# Mutating a nanobody against a PadR domain

The target is the transcription regulator PadR N-terminal domain-containing protein from Bacillota.

Target sequence: MDEKLIKTYVPMTETAFYILLSLMQPRHGYAITDNVKKMTKNRIVLGPGTIYGSLSKMKKDQLVAIIQEEKNRKIYQITELGKQVLRMEKSRIEELYTNSREASQHDEEGI

Starting nanobody, numbered sequentially along the chain: QVQLVESGGGLVQPGRSLRLSCAASGYILSFLHTAWYRQAPGKQRELVASIFMSGRTKYADSVKGRFTISRDNGKNTVYLQMNSLKPEDTAVYYCNVRFIDYWGQGTQVTVSS

Predicted complex (target, then binder):
Amino acid sequence: MDEKLIKTYVPMTETAFYILLSLMQPRHGYAITDNVKKMTKNRIVLGPGTIYGSLSKMKKDQLVAIIQEEKNRKIYQITELGKQVLRMEKSRIEELYTNSREASQHDEEGI
Amino acid sequence: QVQLVESGGGLVQPGRSLRLSCAASGYILSFLHTAWYRQAPGKQRELVASIFMSGRTKYADSVKGRFTISRDNGKNTVYLQMNSLKPEDTAVYYCNVRFIDYWGQGTQVTVSS
Repeated sequence: MDEKLIKTYVPMTETAFYILLSLMQPRHGYAITDNVKKMTKNRIVLGPGTIYGSLSKMKKDQLVAIIQEEKNRKIYQITELGKQVLRMEKSRIEELYTNSREASQHDEEGI
Repeated sequence: QVQLVESGGGLVQPGRSLRLSCAASGYILSFLHTAWYRQAPGKQRELVASIFMSGRTKYADSVKGRFTISRDNGKNTVYLQMNSLKPEDTAVYYCNVRFIDYWGQGTQVTVSS
């Protein structure tokens, strides 16, 4: 695995994270928007420009692939490389959260 | 595909030491939360020790002070140093990475007189 790729995506943007999570199942671009909206209870609503830009970049970096093309729709899915990068990012987030919790346990300010 | 291979188990007398190894291919363990688990006959698999990306470690209460988890990034390998072994430590030991759905064969540790 290319170390440059890891530095690009660990950490990754919140947008990239949710797009990769959505693509654990095959989806076209509009369905990604709907899934991210649902997962975040409307906190995150991705616009078309954001979706296209993110998918184009991640496809170029081989984290996602087009698995089917129909008329005017491309169906995307996360690749095995994308899953490995996602696991690395999940591990980073897990440690960040763990450290935050333990700092609060030793601090009576309750944050 | 990812492969995690456990080794270093064996039969030892109580009070002795063993060092287990977990060699990885397809993963870069320095970017992953890696852990050792164990399963004794008739019991559920339990977490023994884990190591985070930063190198921070955590241990089950039953092994604290006796076991040490470590990582050699150059060899892409995670170790479990087991000191002062007790019969209760008898189990098959597995290494695993968080967020994967795969378990290797493990390595048997038997502590008996």

All structures and effects on binding here are computed, not measured, and reflect how a structure prediction model judges each interface.

## 1. Phe99 to Ile

The first design mutates Phe99 to Ile in the nanobody's CDR3. Phe99 rests against the target's Lys90 and Glu94, and its backbone hydrogen-bonds to Arg87.

The mutation is predicted to diminish binding sharply. The complex cannot be modelled reliably, so there are no new contacts to read. Ile may fit this stretch of helix less well than the flat ring. The starting nanobody remains the baseline.

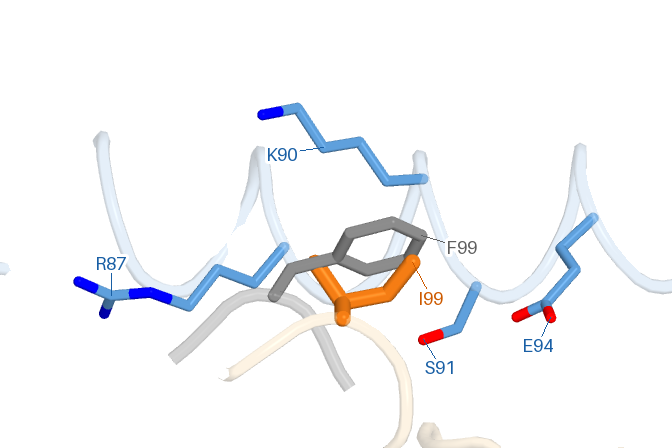
Phe99 to Ile near the target's Arg87, Lys90 and Glu94, with the old side chain gray, the new one orange and target residues blue. Throughout, dashed lines are the polar contacts of just the one model drawn; the discussion ignores those that don't recur across predictions.

## 2. Arg98 to His

Arg98, also in CDR3, lies against the target's Glu94 and forms a salt bridge with it.

With His here, predicted binding is essentially unchanged, and the baseline stays. His98 hydrogen-bonds to Glu94, and the nanobody's His33 now presses against that glutamate too. The salt bridge appears replaceable.

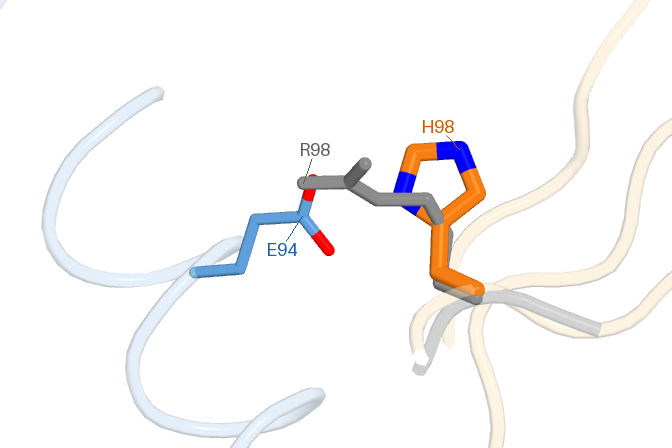
Arg98 to His beside the target's Glu94.

## 3. Lys58 to Arg

In CDR2, Lys58 makes a salt bridge with the target's Glu102.

Arg is predicted to bind about equally well, so Lys stays. The salt bridge survives, and the nanobody's Phe52 gains contact with the target's Thr98. Either positive side chain seems able to serve the glutamate.

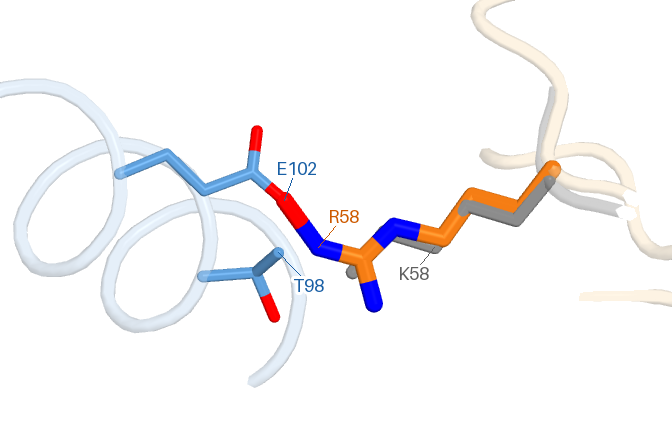
Lys58 to Arg near the target's Thr98 and Glu102.

## 4. Arg56 to His

Arg56 in CDR2 also pairs with the target's Glu102, and it hydrogen-bonds to Asn99.

His is predicted to diminish binding and is dropped. No dependable binding arrangement emerges. Being shorter and mostly uncharged, His probably cannot do both of arginine's jobs.

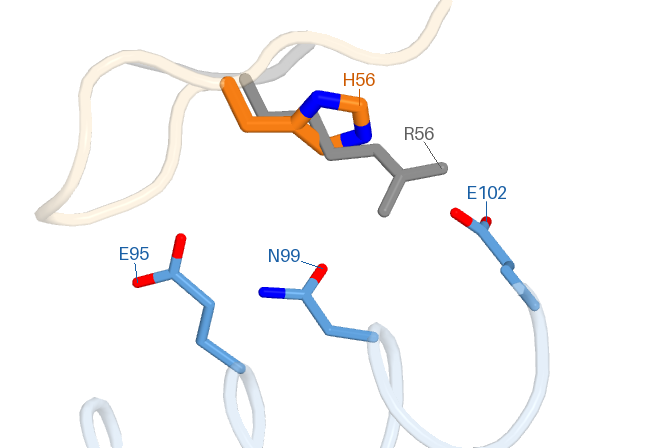
Arg56 to His near the target's Glu95, Asn99 and Glu102.

## 5. Met53 to Phe

Met53 in CDR2 sits against the target's Ser91 and Arg92, with a backbone hydrogen bond to Glu95.

Phe is predicted to boost binding, and this design becomes the baseline. Phe53 keeps those contacts and also reaches the target's Val10, suggesting that the broad ring fills a partly hydrophobic site more completely. Elsewhere, the nanobody's Ile28 gains contact with the target's Met1 and a backbone hydrogen bond to Gln84, while its His33 settles against the target's Glu94.

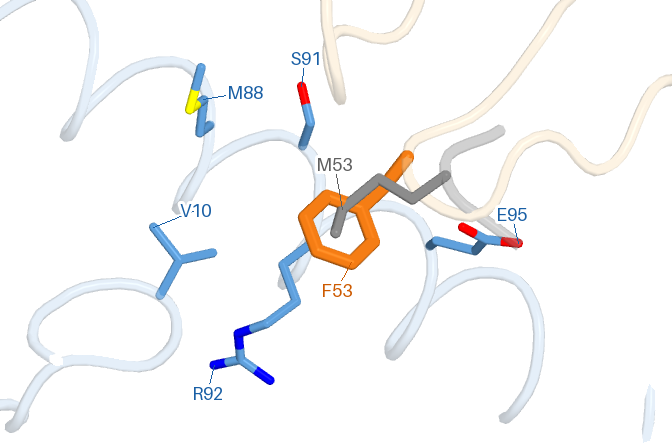
Met53 to Phe among the target's Val10, Ser91, Arg92 and Glu95.

## 6. Phe31 to Tyr and Phe99 to Val

Phe31 in CDR1 touches the target's Ile6 and Met88. Phe99, in this baseline, touches the target's Lys90 and Glu94.

Together the mutations are predicted to boost binding, and both are carried forward. Tyr31 retains the hydrophobic contacts and adds a hydrogen bond to the target's Glu3. Val99 nestles against the target's Arg87, Lys90 and Ser91, while the nanobody's Arg98 stops leaning on Glu94. Either mutation could account for the gain.

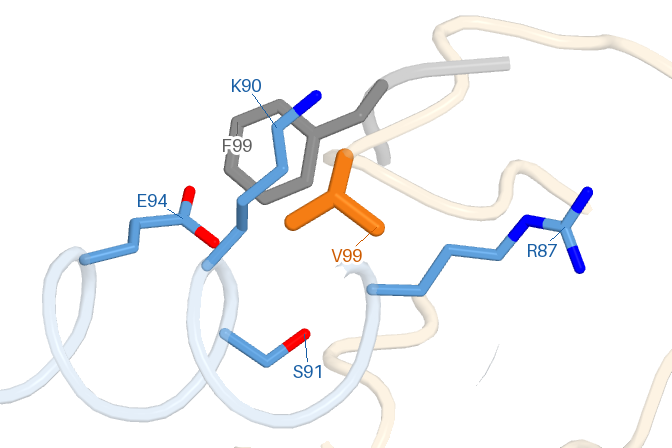
Phe99 to Val near the target's Arg87, Lys90, Ser91 and Glu94.

## 7. Phe53 to Ser and Val99 to Ile

Phe53 covers the target's Val10, Ser91 and Arg92 and bonds to Glu95 through its backbone. Val99 meets the target's Arg87, Lys90 and Ser91.

This pair is predicted to diminish binding greatly, and neither is kept. Ser53 only grazes Glu95, and Ile99 retains just Lys90. The nanobody also loses hydrogen bonds from Tyr31, His33 and Ser54 to the target's Glu3, Ser91 and Glu95, respectively. Removing the ring plausibly leaves a gap, but Ile99 fared poorly in design 1 and may share the blame.

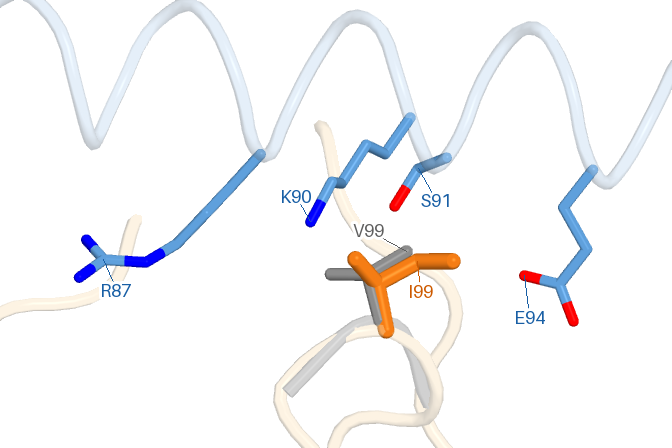
Val99 to Ile near the target's Arg87, Lys90, Ser91 and Glu94.

## 8. Ile28 to Pro and Leu32 to Ala

Both positions are in CDR1. Ile28 contacts the target's Met1 and Gln84, with a backbone hydrogen bond to the latter. Leu32 lies across the target's Arg87 and Met88.

Predicted binding falls steeply, so the baseline holds. The nanobody's placement becomes too uncertain to assign contacts. Pro restricts the backbone and Ala removes hydrophobic bulk, and either could unsettle the loop.

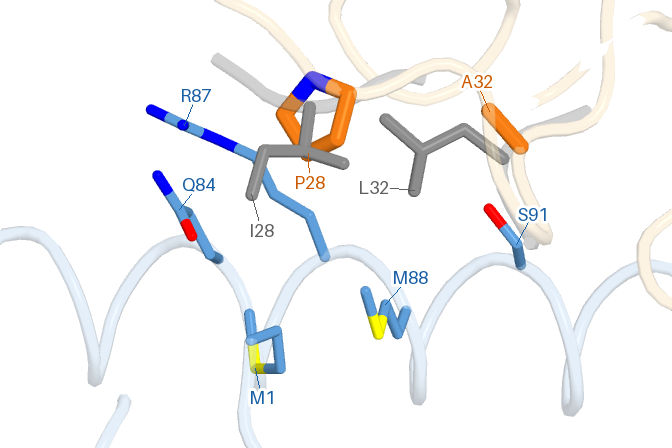
Ile28 to Pro and Leu32 to Ala near the target's Met1, Gln84, Arg87 and Met88.

## 9. Phe53 to Asn

Here Phe53, the ring against the target's Val10, Ser91 and Arg92, is mutated alone to Asn.

The mutation is predicted to diminish binding severely, and Phe stays. Asn53 touches and hydrogen-bonds to Ser91 but gives up Val10, Arg92 and the backbone bond to Glu95. In CDR1, Tyr27 replaces Leu32 against the target's Arg87, and Tyr31 loses its bond to the target's Glu3. A small polar group apparently cannot substitute for a large nonpolar surface, which also fits design 7.

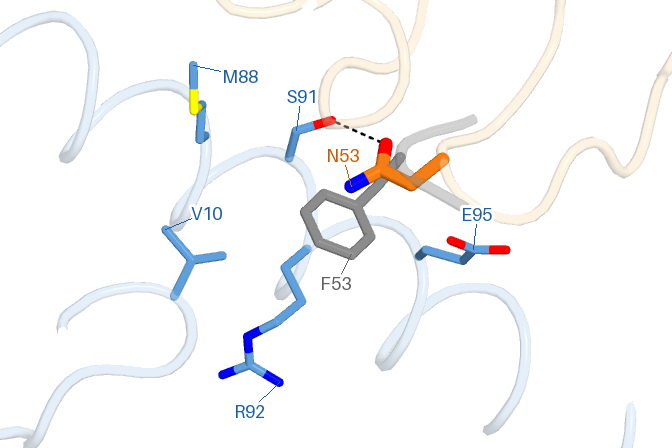
Phe53 to Asn among the target's Val10, Ser91, Arg92 and Glu95.

## 10. Arg56 to Trp

The baseline's Arg56 forms salt bridges with the target's Glu95 and Glu102 and a hydrogen bond with Asn99.

Trp is predicted to diminish binding and is set aside. It finds no lasting contact with the target, and side-chain contact with Glu95 shifts from the nanobody's Phe52 to Phe53. As with His, the likely cost is losing a long, positive side chain over an acidic patch.

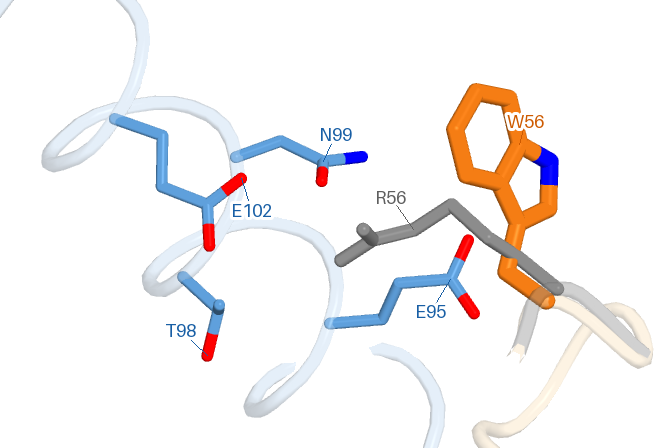
Arg56 to Trp near the target's Glu95, Asn99 and Glu102.

## 11. Tyr31 to Lys

Tyr31 lies against the target's Ile6 and Met88 and hydrogen-bonds to Glu3.

Lys makes little difference to predicted binding, so Tyr remains. Lys31 still touches Ile6 and Met88, presumably through its carbon chain, but does not bond to Glu3. Neither the ring nor that bond seems essential, which hints that Val99 mattered in design 6 without establishing it.

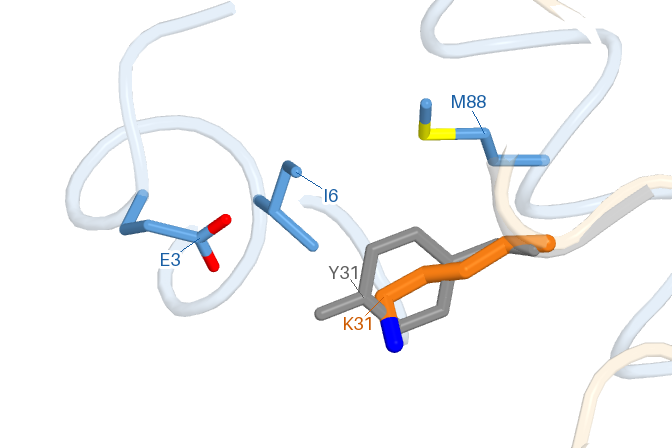
Tyr31 to Lys near the target's Glu3, Ile6 and Met88.

## 12. Ile100 to Asp

Ile100 in CDR3 rests on the target's Arg87.

Asp is predicted to boost binding, giving a new baseline. Asp100 preserves the contact and adds a salt bridge, and the nanobody's Tyr27 also comes to lie against Arg87. The charge pairing probably outweighs two losses: Tyr31's hydrogen bond to the target's Glu3 and Val99's contact with the target's Ser91.

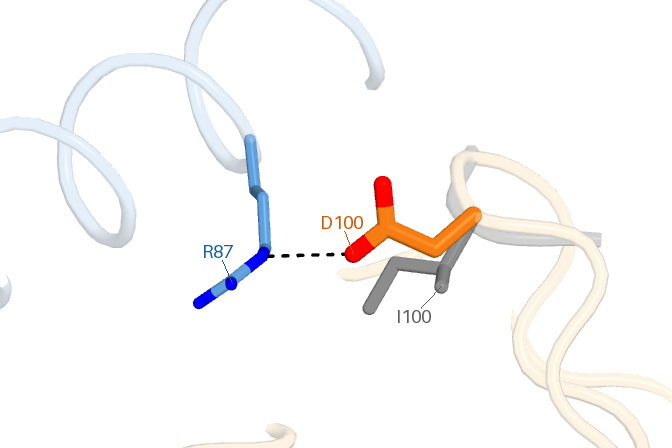
Ile100 to Asp beside the target's Arg87.

## 13. Tyr27 to Trp and Leu32 to Asn

In CDR1, Tyr27 and Leu32 both touch the target's Arg87, and Leu32 also meets Met88.

The combination is predicted to diminish binding and is not kept. Trp27 stays on Arg87 and the nanobody's Val99 regains the target's Ser91, but Asn32 merely brushes Arg87, Met88 and Ser91. Losing leucine's hydrophobic contact is the likelier cause, consistent with design 8, although neither design mutates Leu32 alone.

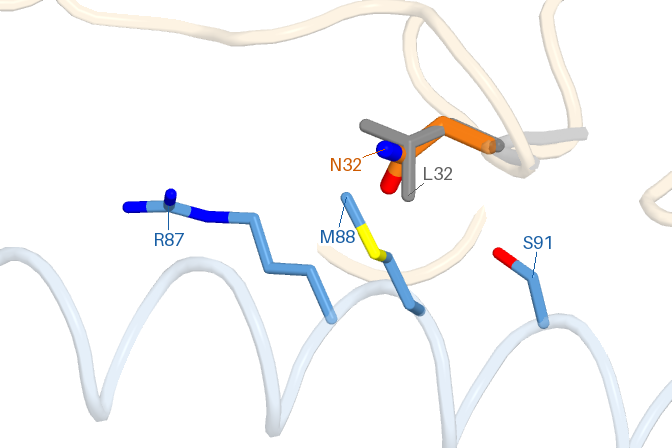
Leu32 to Asn near the target's Arg87, Met88 and Ser91.

## 14. Asp101 to Asn

Asp101 in CDR3 has no persistent contact with the target.

Predicted binding holds level with Asn, and the baseline is unchanged. Asn101 also stays clear of the target, so the charge here probably matters little to the interface.

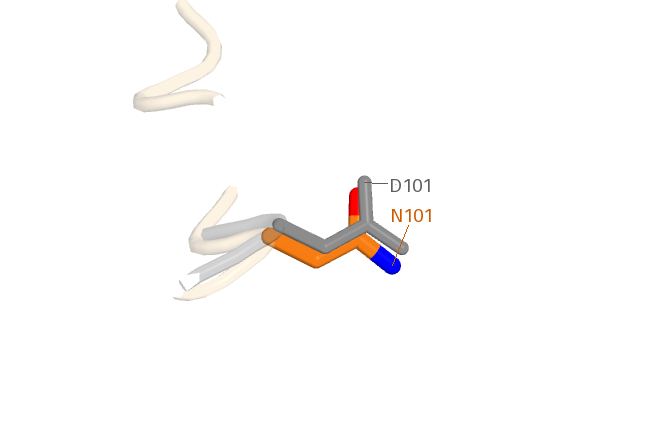
Asp101 to Asn, with no target residue close enough to be drawn.

## 15. Lys58 to Arg

This mutation returns on the current baseline, where Lys58 pairs with the target's Glu102 and also touches Ile111.

Again there is no appreciable predicted effect, and Lys stays. Arg58 keeps the salt bridge but loses Ile111, while the nanobody's Val99 recovers contact with the target's Ser91. The shared positive charge likely explains the tolerance.

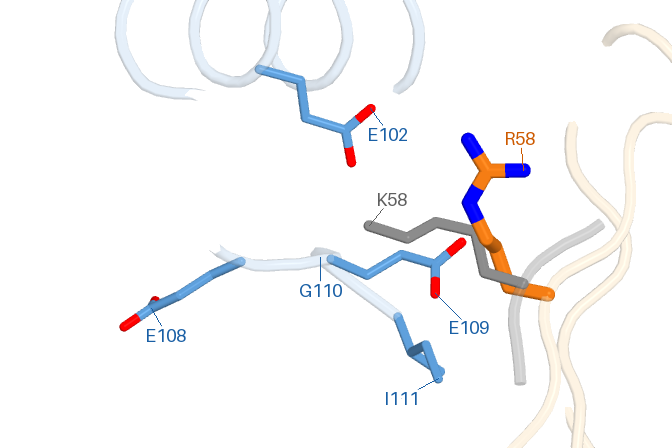
Lys58 to Arg near the target's Glu102 and Ile111.

## 16. Arg98 to Tyr

In the baseline, Arg98 only skims the target's Glu94 and Ile111.

Tyr is predicted to leave binding much as it was and is not adopted. Tyr98 lies against Glu94 and the nanobody's Phe53 gains side-chain contact with the target's Glu95, but His33 loses its backbone bond to the target's Ser91. As design 2 suggested, position 98 does not seem to need a charge.

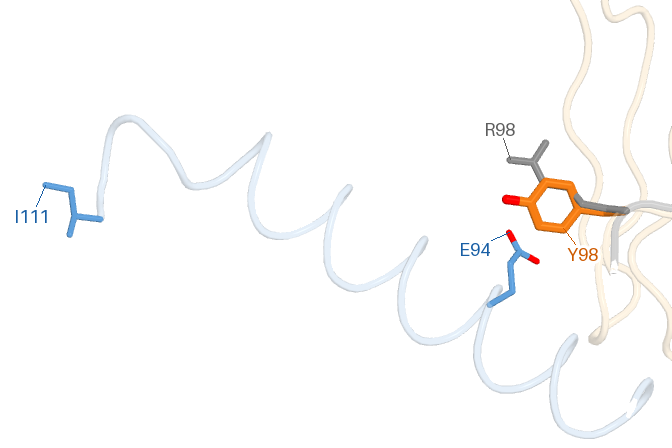
Arg98 to Tyr near the target's Glu94 and Ile111.

## What this target wants from a binder

Design 12 is the best overall, carrying Phe31 to Tyr, Met53 to Phe, Phe99 to Val and Ile100 to Asp. Its interface is modelled with confidence, and it is predicted to bind far better than the starting nanobody.

Final sequence: QVQLVESGGGLVQPGRSLRLSCAASGYILSYLHTAWYRQAPGKQRELVASIFFSGRTKYADSVKGRFTISRDNGKNTVYLQMNSLKPEDTAVYYCNVRVDDYWGQGTQVTVSS

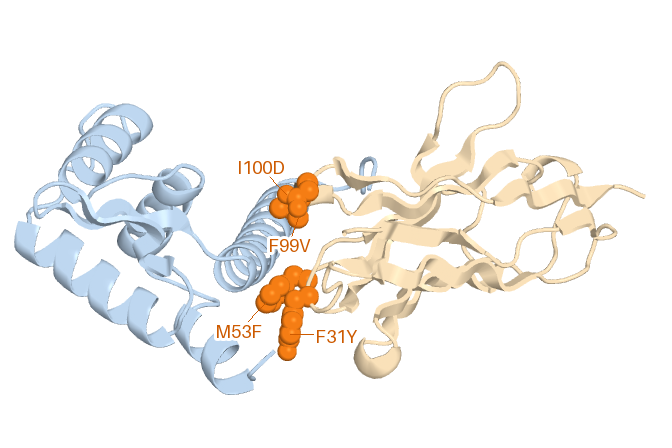
The final complex, with the target pale blue, the nanobody pale orange and side chains that differ from the start as orange spheres.

The interface centers on the target's helical stretch from Gln84 to Glu102. The predictions favor a large hydrophobic side chain at nanobody position 53, best Phe among those tried, against the target's Val10, Ser91 and Arg92. They also favor complementary charges: Asp100 for the target's Arg87, and Arg56 with Lys or Arg at 58 for its Glu102.

In CDR1, they support keeping Ile28 and Leu32 against the target's Met1, Gln84, Arg87 and Met88, though that evidence comes from paired mutations. The nanobody's His33 and Ser54, never mutated, supply hydrogen bonds to the target's Ser91, Glu94 and Glu95. Nanobody positions 31, 98 and 101 tolerate the alternatives tried.

At nanobody position 99, Phe and Val both appear workable but Ile does not, a distinction the contacts do not fully explain. The predictions also argue against small polar residues at 53, His or Trp at 56, and probably Ala or Asn at 32.